# Side-chain swaps in a minibinder against a DUF2750 protein

Target, a DUF2750 domain-containing protein from Ignavibacteriota: MTSADISHLVREQITLITAEDRALALMDYLVEPELHIRTWNYGPEEFQCWVVARADMGQWILIYAEEGFSDSWGIVCETDSDLGMDSQWFTTLDDAFVAAFWTGPLPPGYEVN

Starting binder, 68 residues: MKPIDPKEAEKQEKKQKKEARKKLEELGLDEMEFIFELVDSDGSPIKFRVRITRFSEGIYRFRIIKRL

The two are predicted to dock like this:
């Protein structure tokens, strides 16, 4: 996959957000996709993690990982080089954004993982 | 330690994360530490001290403090 492929996935994910204020808020956090390799805390694996969103301040970032997990959209700490129990995974970018950065009302039916 | 497949690790973590969130809510705290345990592919326990933090209403974050 390329940075352009990831940008395309991100745009597709944003189209799924029906709440306009949340979609606009998410857009302010987006960054040019950047590939980071993270090591697995519980084995020899390495994972390709595409950074797609971050805040100006704070340590949490949103990532896309195509392989390895039940879901592909994650929250991790920017300063870590690994993946483990402290990563959180979500089916959609919107769900990850809500968990990471959104301060408004939770979407109807939102479940914490 | 023997490797744990990522999907197996997720399965083992899910129940413990759910219990930790419930306990934090019951105590009305913004932050607490718990001992989490994973079982590797040989059946051997691996323990971690994990900090759970309430980020916002209904939203929690987990941080590995130390492998024990």
């Amino acid at each position: 996959m390329t940075s352009a492929d990831i940008s395309h996935l991100v745009r597709e994910q944003i189209t799924l957000i029906t709440a306009e204020d949340r979609a606009l808020a998410l857009m302010d956090y987006l960054v040019e996709p950047e590939l980071h390799i993270r090591t697995w805390n519980y084995g020899p694996e390495e994972f390709q993690c595409w950074v797609v969103a971050r805040a100006d301040m704070g340590q949490w970032i949103l990532i896309y990982a195509e392989e390895g997990f039940s879901d592909s959209w994650g929250i991790v700490c920017e300063t870590d080089s690994d993946l483990g129990m402290d990563s959180q995974w979500f089916t959609t970018l919107d769900d990850a954004f809500v968990a990471a950065f959104w301060t408004g009302p939770l979407p109807p039916g939102y479940e914490v993982n | 330690m023997k490797p744990i497949d990522p999907k197996e690790a997720e399965k083992q973590e899910k129940k413990q994360k759910k219990e930790a969130r419930k306990k934090l809510e019951e105590l009305g705290l913004d932050e607490m530490e718990f001992i989490f345990e994973l079982v590797d592919s040989d059946g051997s326990p691996i323990k971690f001290r994990v900090r759970i933090t309430r980020f916002s209403e209904g939203i929690y974050r987990f941080r590995i403090i130390k492998r024990l």

The site consists largely of target loops. The binder's N-terminal loop and first helix lie against the target's aromatic W40, Y42, F47 and F69. That helix and the binder's strands surround target M85, while the third strand runs past target W60, Q88 and the acidic pair D80 and D86.

Every structure here, and every gain, loss or tie, is a computed estimate and not a measurement. Each step alters the parent sequence, meaning the best design so far.

## 1. P6N and F62L

Binder P6, early in the first helix, rests on target W40, F47 and F69. Binder F62, in the third strand, only grazes target M85, D86 and Q88. All told, the double variant is predicted to bind far more weakly, and it is dropped.

The binder can no longer be placed reliably, so there are no new contacts to read. A polar asparagine may suit the aromatic patch poorly, but the two swaps cannot be separated.

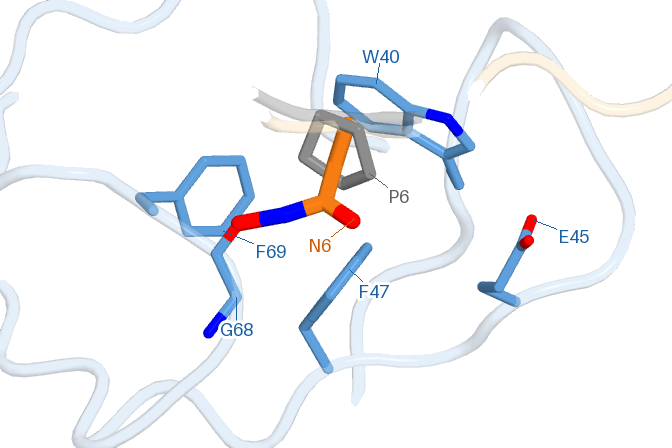
P6N beside target W40, F47 and F69, with the old side chain in gray, the new one in orange and target residues in blue. Here and below, any dashes link polar atoms that lie close in one sampled model; only those that persist from model to model count as bonds in the text.

## 2. K17M

Binder K17, in the first helix, lies against target M85 and hydrogen-bonds to its backbone. The K17M variant loses predicted affinity and is set aside.

Methionine still touches M85, but its side chain cannot donate a hydrogen bond. That probably explains the loss, even though binder E13 picks up a bond to the same residue's backbone.

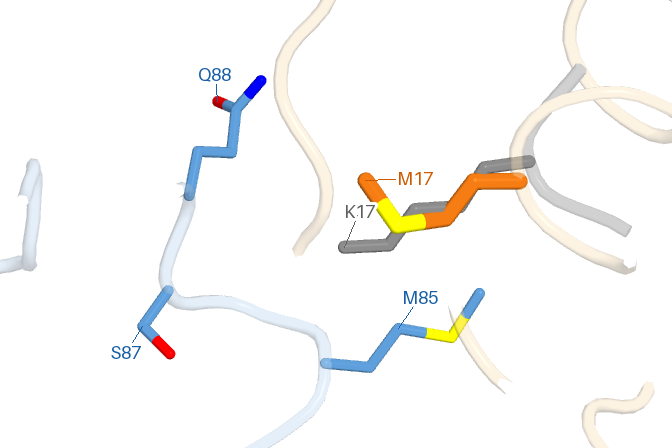
K17M with target M85, S87 and Q88.

## 3. P3Y and I4V

In the binder's N-terminal loop, P3 touches target G43 and P44, while I4 leans on target Y42 and bonds through its backbone to W40 and Y42. With P3Y and I4V, the computed affinity rises, and both enter the parent sequence.

Tyrosine keeps proline's contacts and also reaches target E45, with which it forms a hydrogen bond. Valine reproduces the contacts of isoleucine. The added reach is a plausible source of the gain, though neither swap is tested alone.

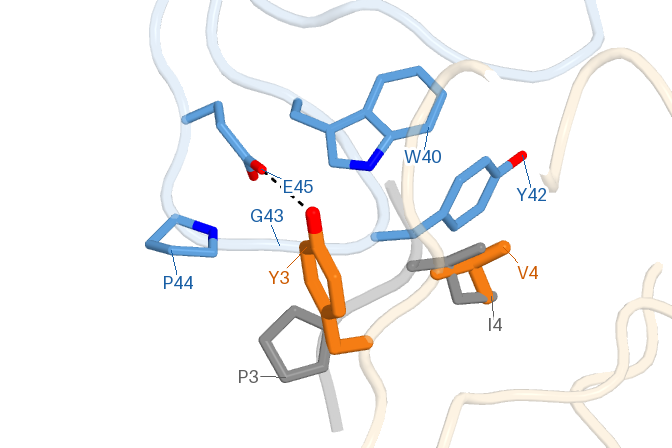
P3Y and I4V with target W40, Y42, P44 and E45.

## 4. I64V

Binder I64, in the third strand, sits against target M85 and D86 and makes a backbone hydrogen bond to D86. With I64V, the modelled binder holds the target more firmly, so the swap is kept.

Valine preserves these contacts, while binder P6 now meets target E45 and binder R61 meets target I75. The smaller branched side chain may let the binder settle better, but its own contacts do not explain the gain.

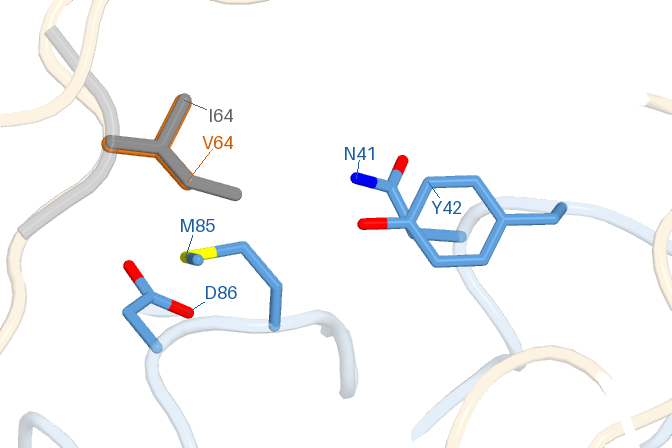
I64V with target Y42, M85 and D86.

## 5. S56K

Binder S56, in the second strand, has no lasting contact with the target. The computed verdict on S56K is neutral, and serine stays.

Lysine reaches the backbone of target V98 and W102 and hydrogen-bonds to both. Meanwhile the contacts around target M85 shift, with binder E13 losing its bond there. These changes may cancel, or bonds from a flexible lysine may simply be worth little.

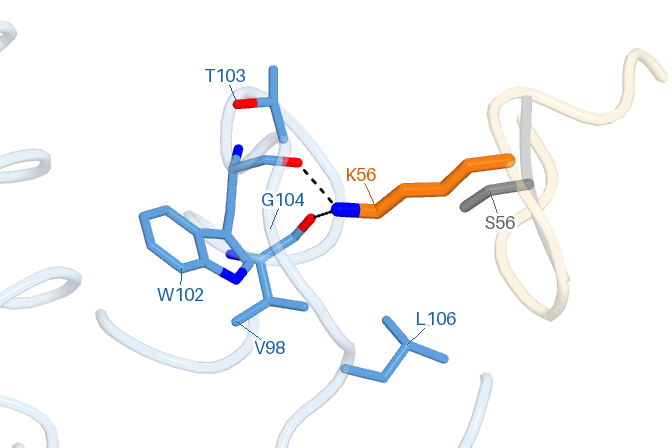
S56K with target V98 and W102.

## 6. K7F

Binder K7, in the first helix, leans on target F69. Versus the parent sequence, K7F is predicted to be about as good a binder, and it is not adopted.

The ring covers target G68, F69 and S70, while contacts around target M85 are again traded. A larger hydrophobic surface here seems to bring no net benefit.

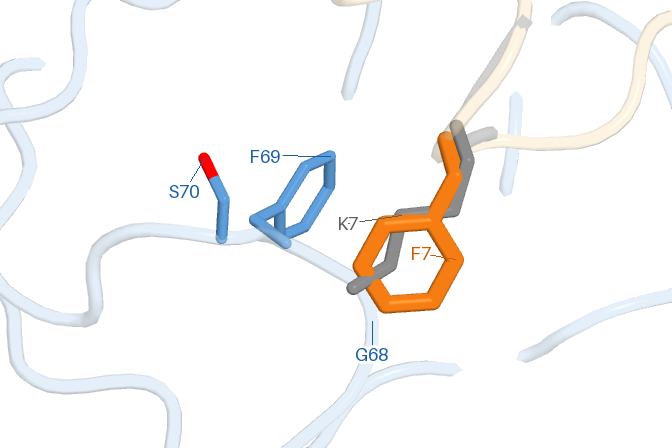
K7F with target G68, F69 and S70.

## 7. S56K and R61M

The swap at the unengaged binder S56 returns alongside one in the third strand. There, binder R61 lies on target W60 and I75 and hydrogen-bonds to Q88 and the backbone of A99. All told, the pair is expected to bind about the same, and the parent sequence stands.

Lysine makes the same bonds as in step 5. Methionine keeps the W60 and I75 packing without arginine's hydrogen bonds. Since S56K alone is neutral, this suggests that a long side chain's packing supplies much of what position 61 needs.

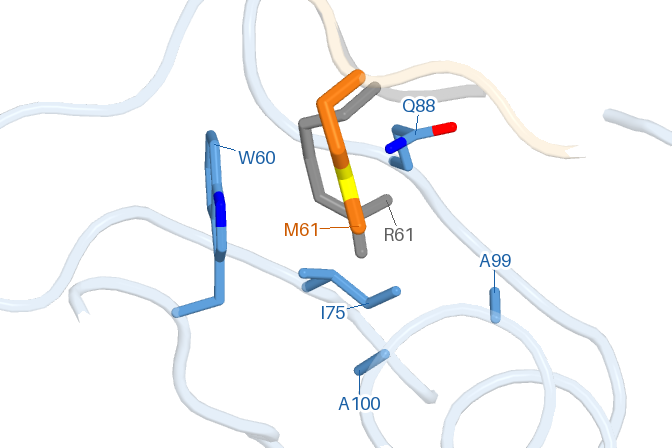
R61M with target W60, I75, Q88 and A99.

## 8. P6F and R61M

Binder P6 now touches target W40, E45 and F47, and binder R61 has the contacts just described. The variant with P6F and R61M loses a great deal of predicted affinity and is dropped.

Phenylalanine keeps proline's partners and adds target G68, while methionine touches target W60, I75 and A100. Because R61M is tolerated in step 7, suspicion falls on P6F, though it is not tested alone. Proline's compact shape and rigid backbone may matter more than added contact.

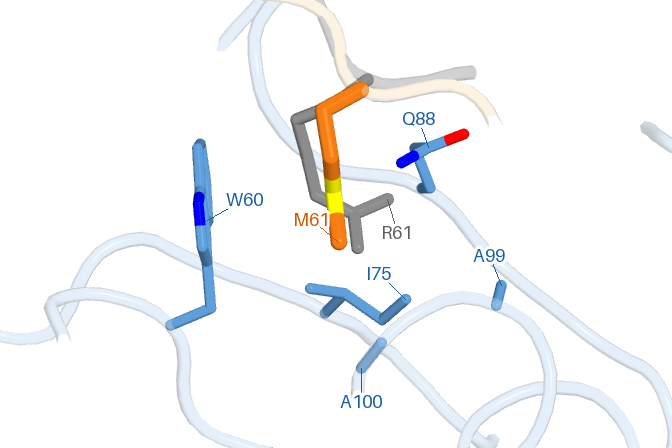
R61M with target W60, I75 and A100.

## 9. K17R and F55V

Binder K17 touches target M85 and by now bonds to the backbones of both M85 and S87. Binder F55, in the second strand, makes no consistent target contact. With K17R and F55V, the predicted affinity rises, and both are carried forward.

Arginine keeps the backbone bonds but gives up the packing against M85, and valine remains unengaged. Retaining a donor at position 17 agrees with step 2, but the contacts explain neither the gain nor which swap provides it.

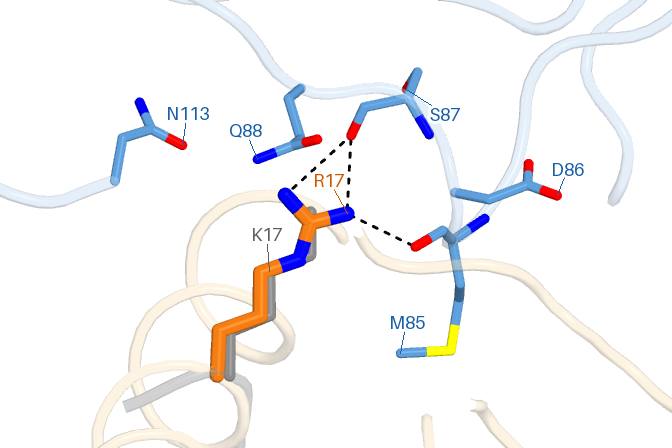
K17R with target M85 and S87.

## 10. R21E

Binder R21, further along the first helix, rests on V112 near the target's C-terminus. With R21E, the modelled binder holds the target far less firmly, so arginine stays.

Glutamate finds no stable partner. Binder I59 also loses target Y110, and binder Y60 loses V112. A shorter, negative side chain is probably a poor match for this acidic tail of the target, and seems to loosen the packing around it.

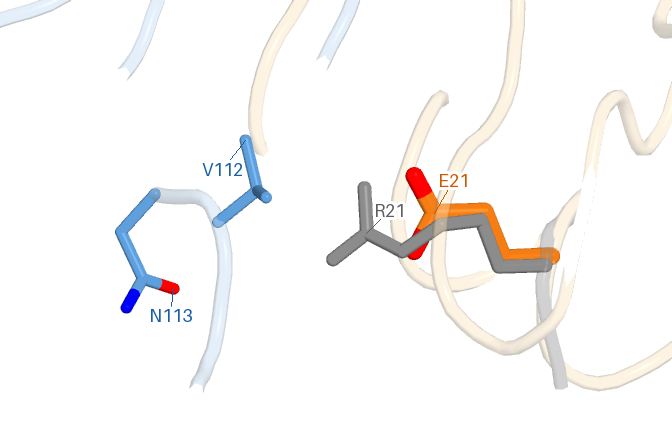
R21E with target V112 and N113.

## 11. V4I and G58A

Binder V4 bonds through its backbone to target W40 and Y42 and leans on Y42. Binder G58, in a loop, just brushes target L106, Y110 and V112. Versus the parent sequence, the double variant is computed to be an equally good binder, and neither swap is kept.

Isoleucine repeats valine's contacts, and alanine adds only a faint touch on target N113. Position 4 seems to work mainly through its backbone, which indirectly points to P3Y as the useful swap in step 3.

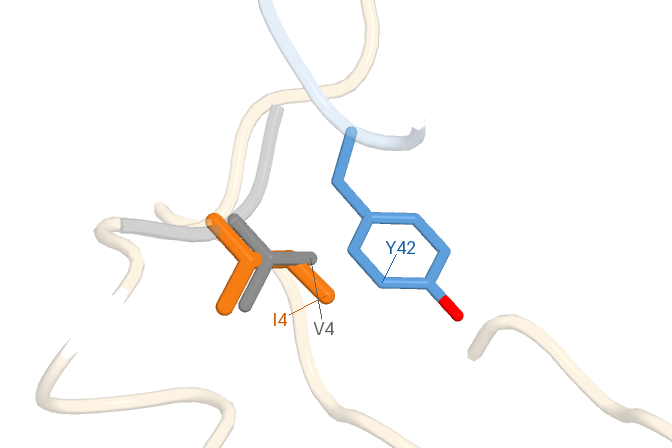
V4I with target Y42.

## 12. P6H and R61I

Binder P6 nestles among target W40, E45, F47 and F69, while binder R61 spans target W60, I75, Q88 and A99. All told, the variant with P6H and R61I is predicted to bind much more weakly, and it is discarded.

Histidine keeps the aromatic neighbors and hydrogen-bonds to target E45 and the G68 backbone. Isoleucine retains only target W60. The new bonds apparently cannot make up for losing proline's shape, arginine's reach, or both.

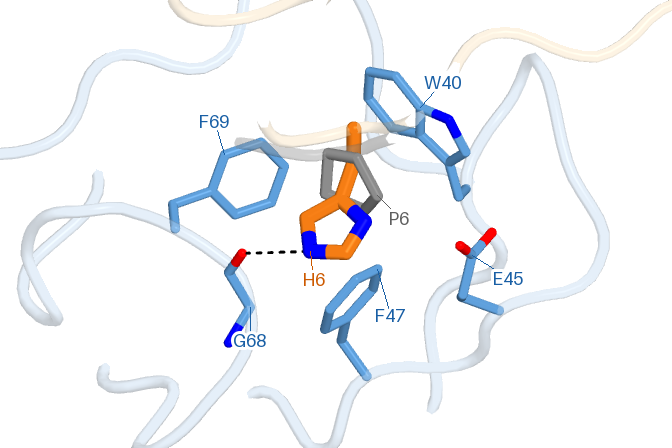
P6H with target W40, E45, F47, G68 and F69.

## 13. Y60F

Binder Y60, in the third strand, touches target V112 and bonds through its backbone to target Q88. The Y60F variant loses computed affinity, and tyrosine is retained.

Phenylalanine keeps both interactions, so the contacts leave the loss unexplained. The hydroxyl may contribute through solvation or the binder's own structure.

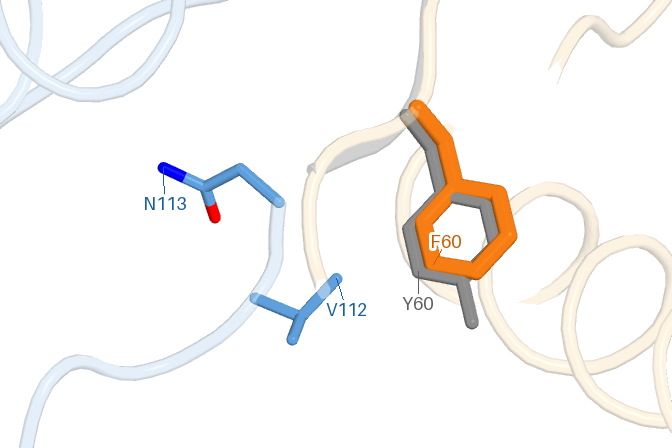
Y60F with target V112 and N113.

## 14. P6G

Binder P6, still against target W40, E45, F47 and F69, is now swapped alone. With P6G, the predicted affinity falls, and proline stays.

Glycine only skims target W40, G68 and F69. Nearby, binder Y3 loses its bond to target E45, and binder V4 its packing on target Y42. Proline probably both fills the aromatic patch and steadies the preceding loop.

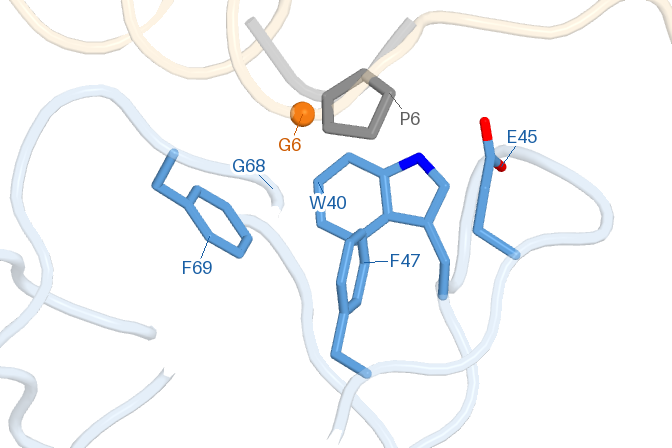
P6G with target W40, E45, F47 and F69.

## 15. V50M

Binder V50, in the second strand, touches target M85 in the starting design but has no steady partner in the current parent sequence. The computed verdict on V50M is a gain, and the swap is adopted.

Methionine makes glancing contact with M85, and binder A9 now packs against it too. The longer side chain may help close a hydrophobic pocket around that target residue, although the direct contact is slight.

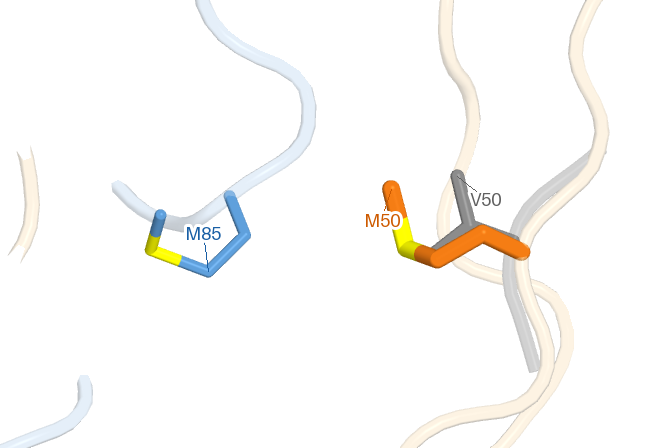
V50M with target M85.

## 16. E10D

Binder E10, in the first helix, lies on target F69 and hydrogen-bonds to the side chain and backbone of S70, close to the like-charged D71. Versus the parent sequence, E10D is predicted to be by far the weaker binder, and it is dropped.

Aspartate keeps the F69 and S70 contacts, and binder K14 gains a salt bridge to target D71. Across the interface, however, binder R21 loses target V112, and binder I59 loses target L106 and Y110. Holding S70 with a shorter side chain may tilt the binder away from the target's tail.

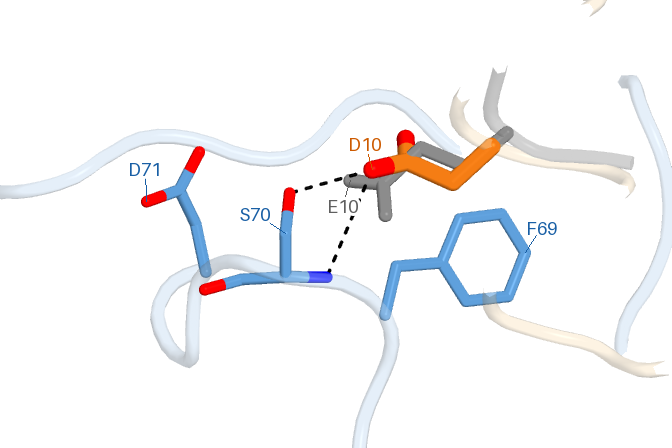
E10D with target F69, S70 and D71.

## 17. R61N

Binder R61 still rests on target W60 and I75 and bonds to Q88 and the A99 backbone. With R61N, the modelled binder holds the target much less firmly, so the parent sequence is unchanged.

Asparagine touches only target W60, as isoleucine does in step 12, and binder F62 loses target Q88. The tolerated methionine also reaches target I75, so length and packing appear to matter more here than charge.

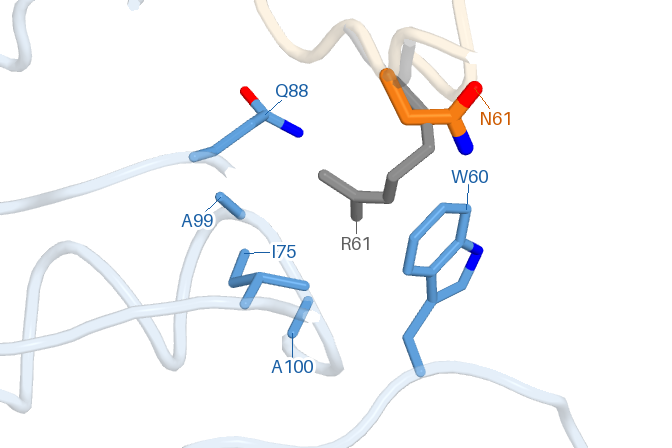
R61N with target W60, I75, Q88 and A99.

## The resulting design

The best design carries P3Y, I4V, K17R, V50M, F55V and I64V. It is predicted to bind far better than the starting binder, and its interface is modelled with confidence.

Final sequence: MKYVDPKEAEKQEKKQRKEARKKLEELGLDEMEFIFELVDSDGSPIKFRMRITRVSEGIYRFRVIKRL

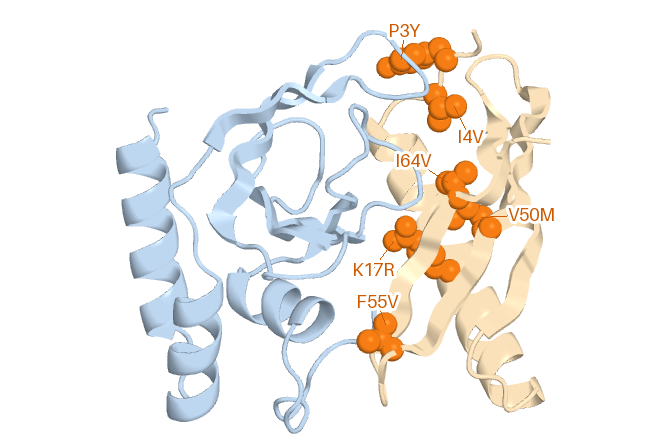
The final complex, with the target in pale blue, the binder in pale orange and side chains that differ from the start as orange spheres.

## What this target wants

At the target's aromatic patch, the predictions favor proline at binder position 6, as every variant replacing it fares worse. They accept valine or isoleucine at position 4, whose backbone bonds to target W40 and Y42. Tyrosine at 3, reaching target E45, belongs to a favored pair of swaps, and position 10 prefers the full length of glutamate for bonding to target S70.

Around target M85, they favor methionine at binder position 50, valine at 64 and a long hydrogen-bond donor such as arginine at 17. Binder position 61 appears to need enough length to cover target W60 and I75, which arginine and methionine both offer. Beside target V112, they favor arginine at binder position 21 and tyrosine at 60.

The predictions argue against glutamate at 21, shorter side chains at 10 or 61, methionine at 17 and removing the hydroxyl at 60. Extra contacts from phenylalanine at 7 or lysine at 56 bring no predicted gain, so a new contact is best weighed against what shifts elsewhere in the interface.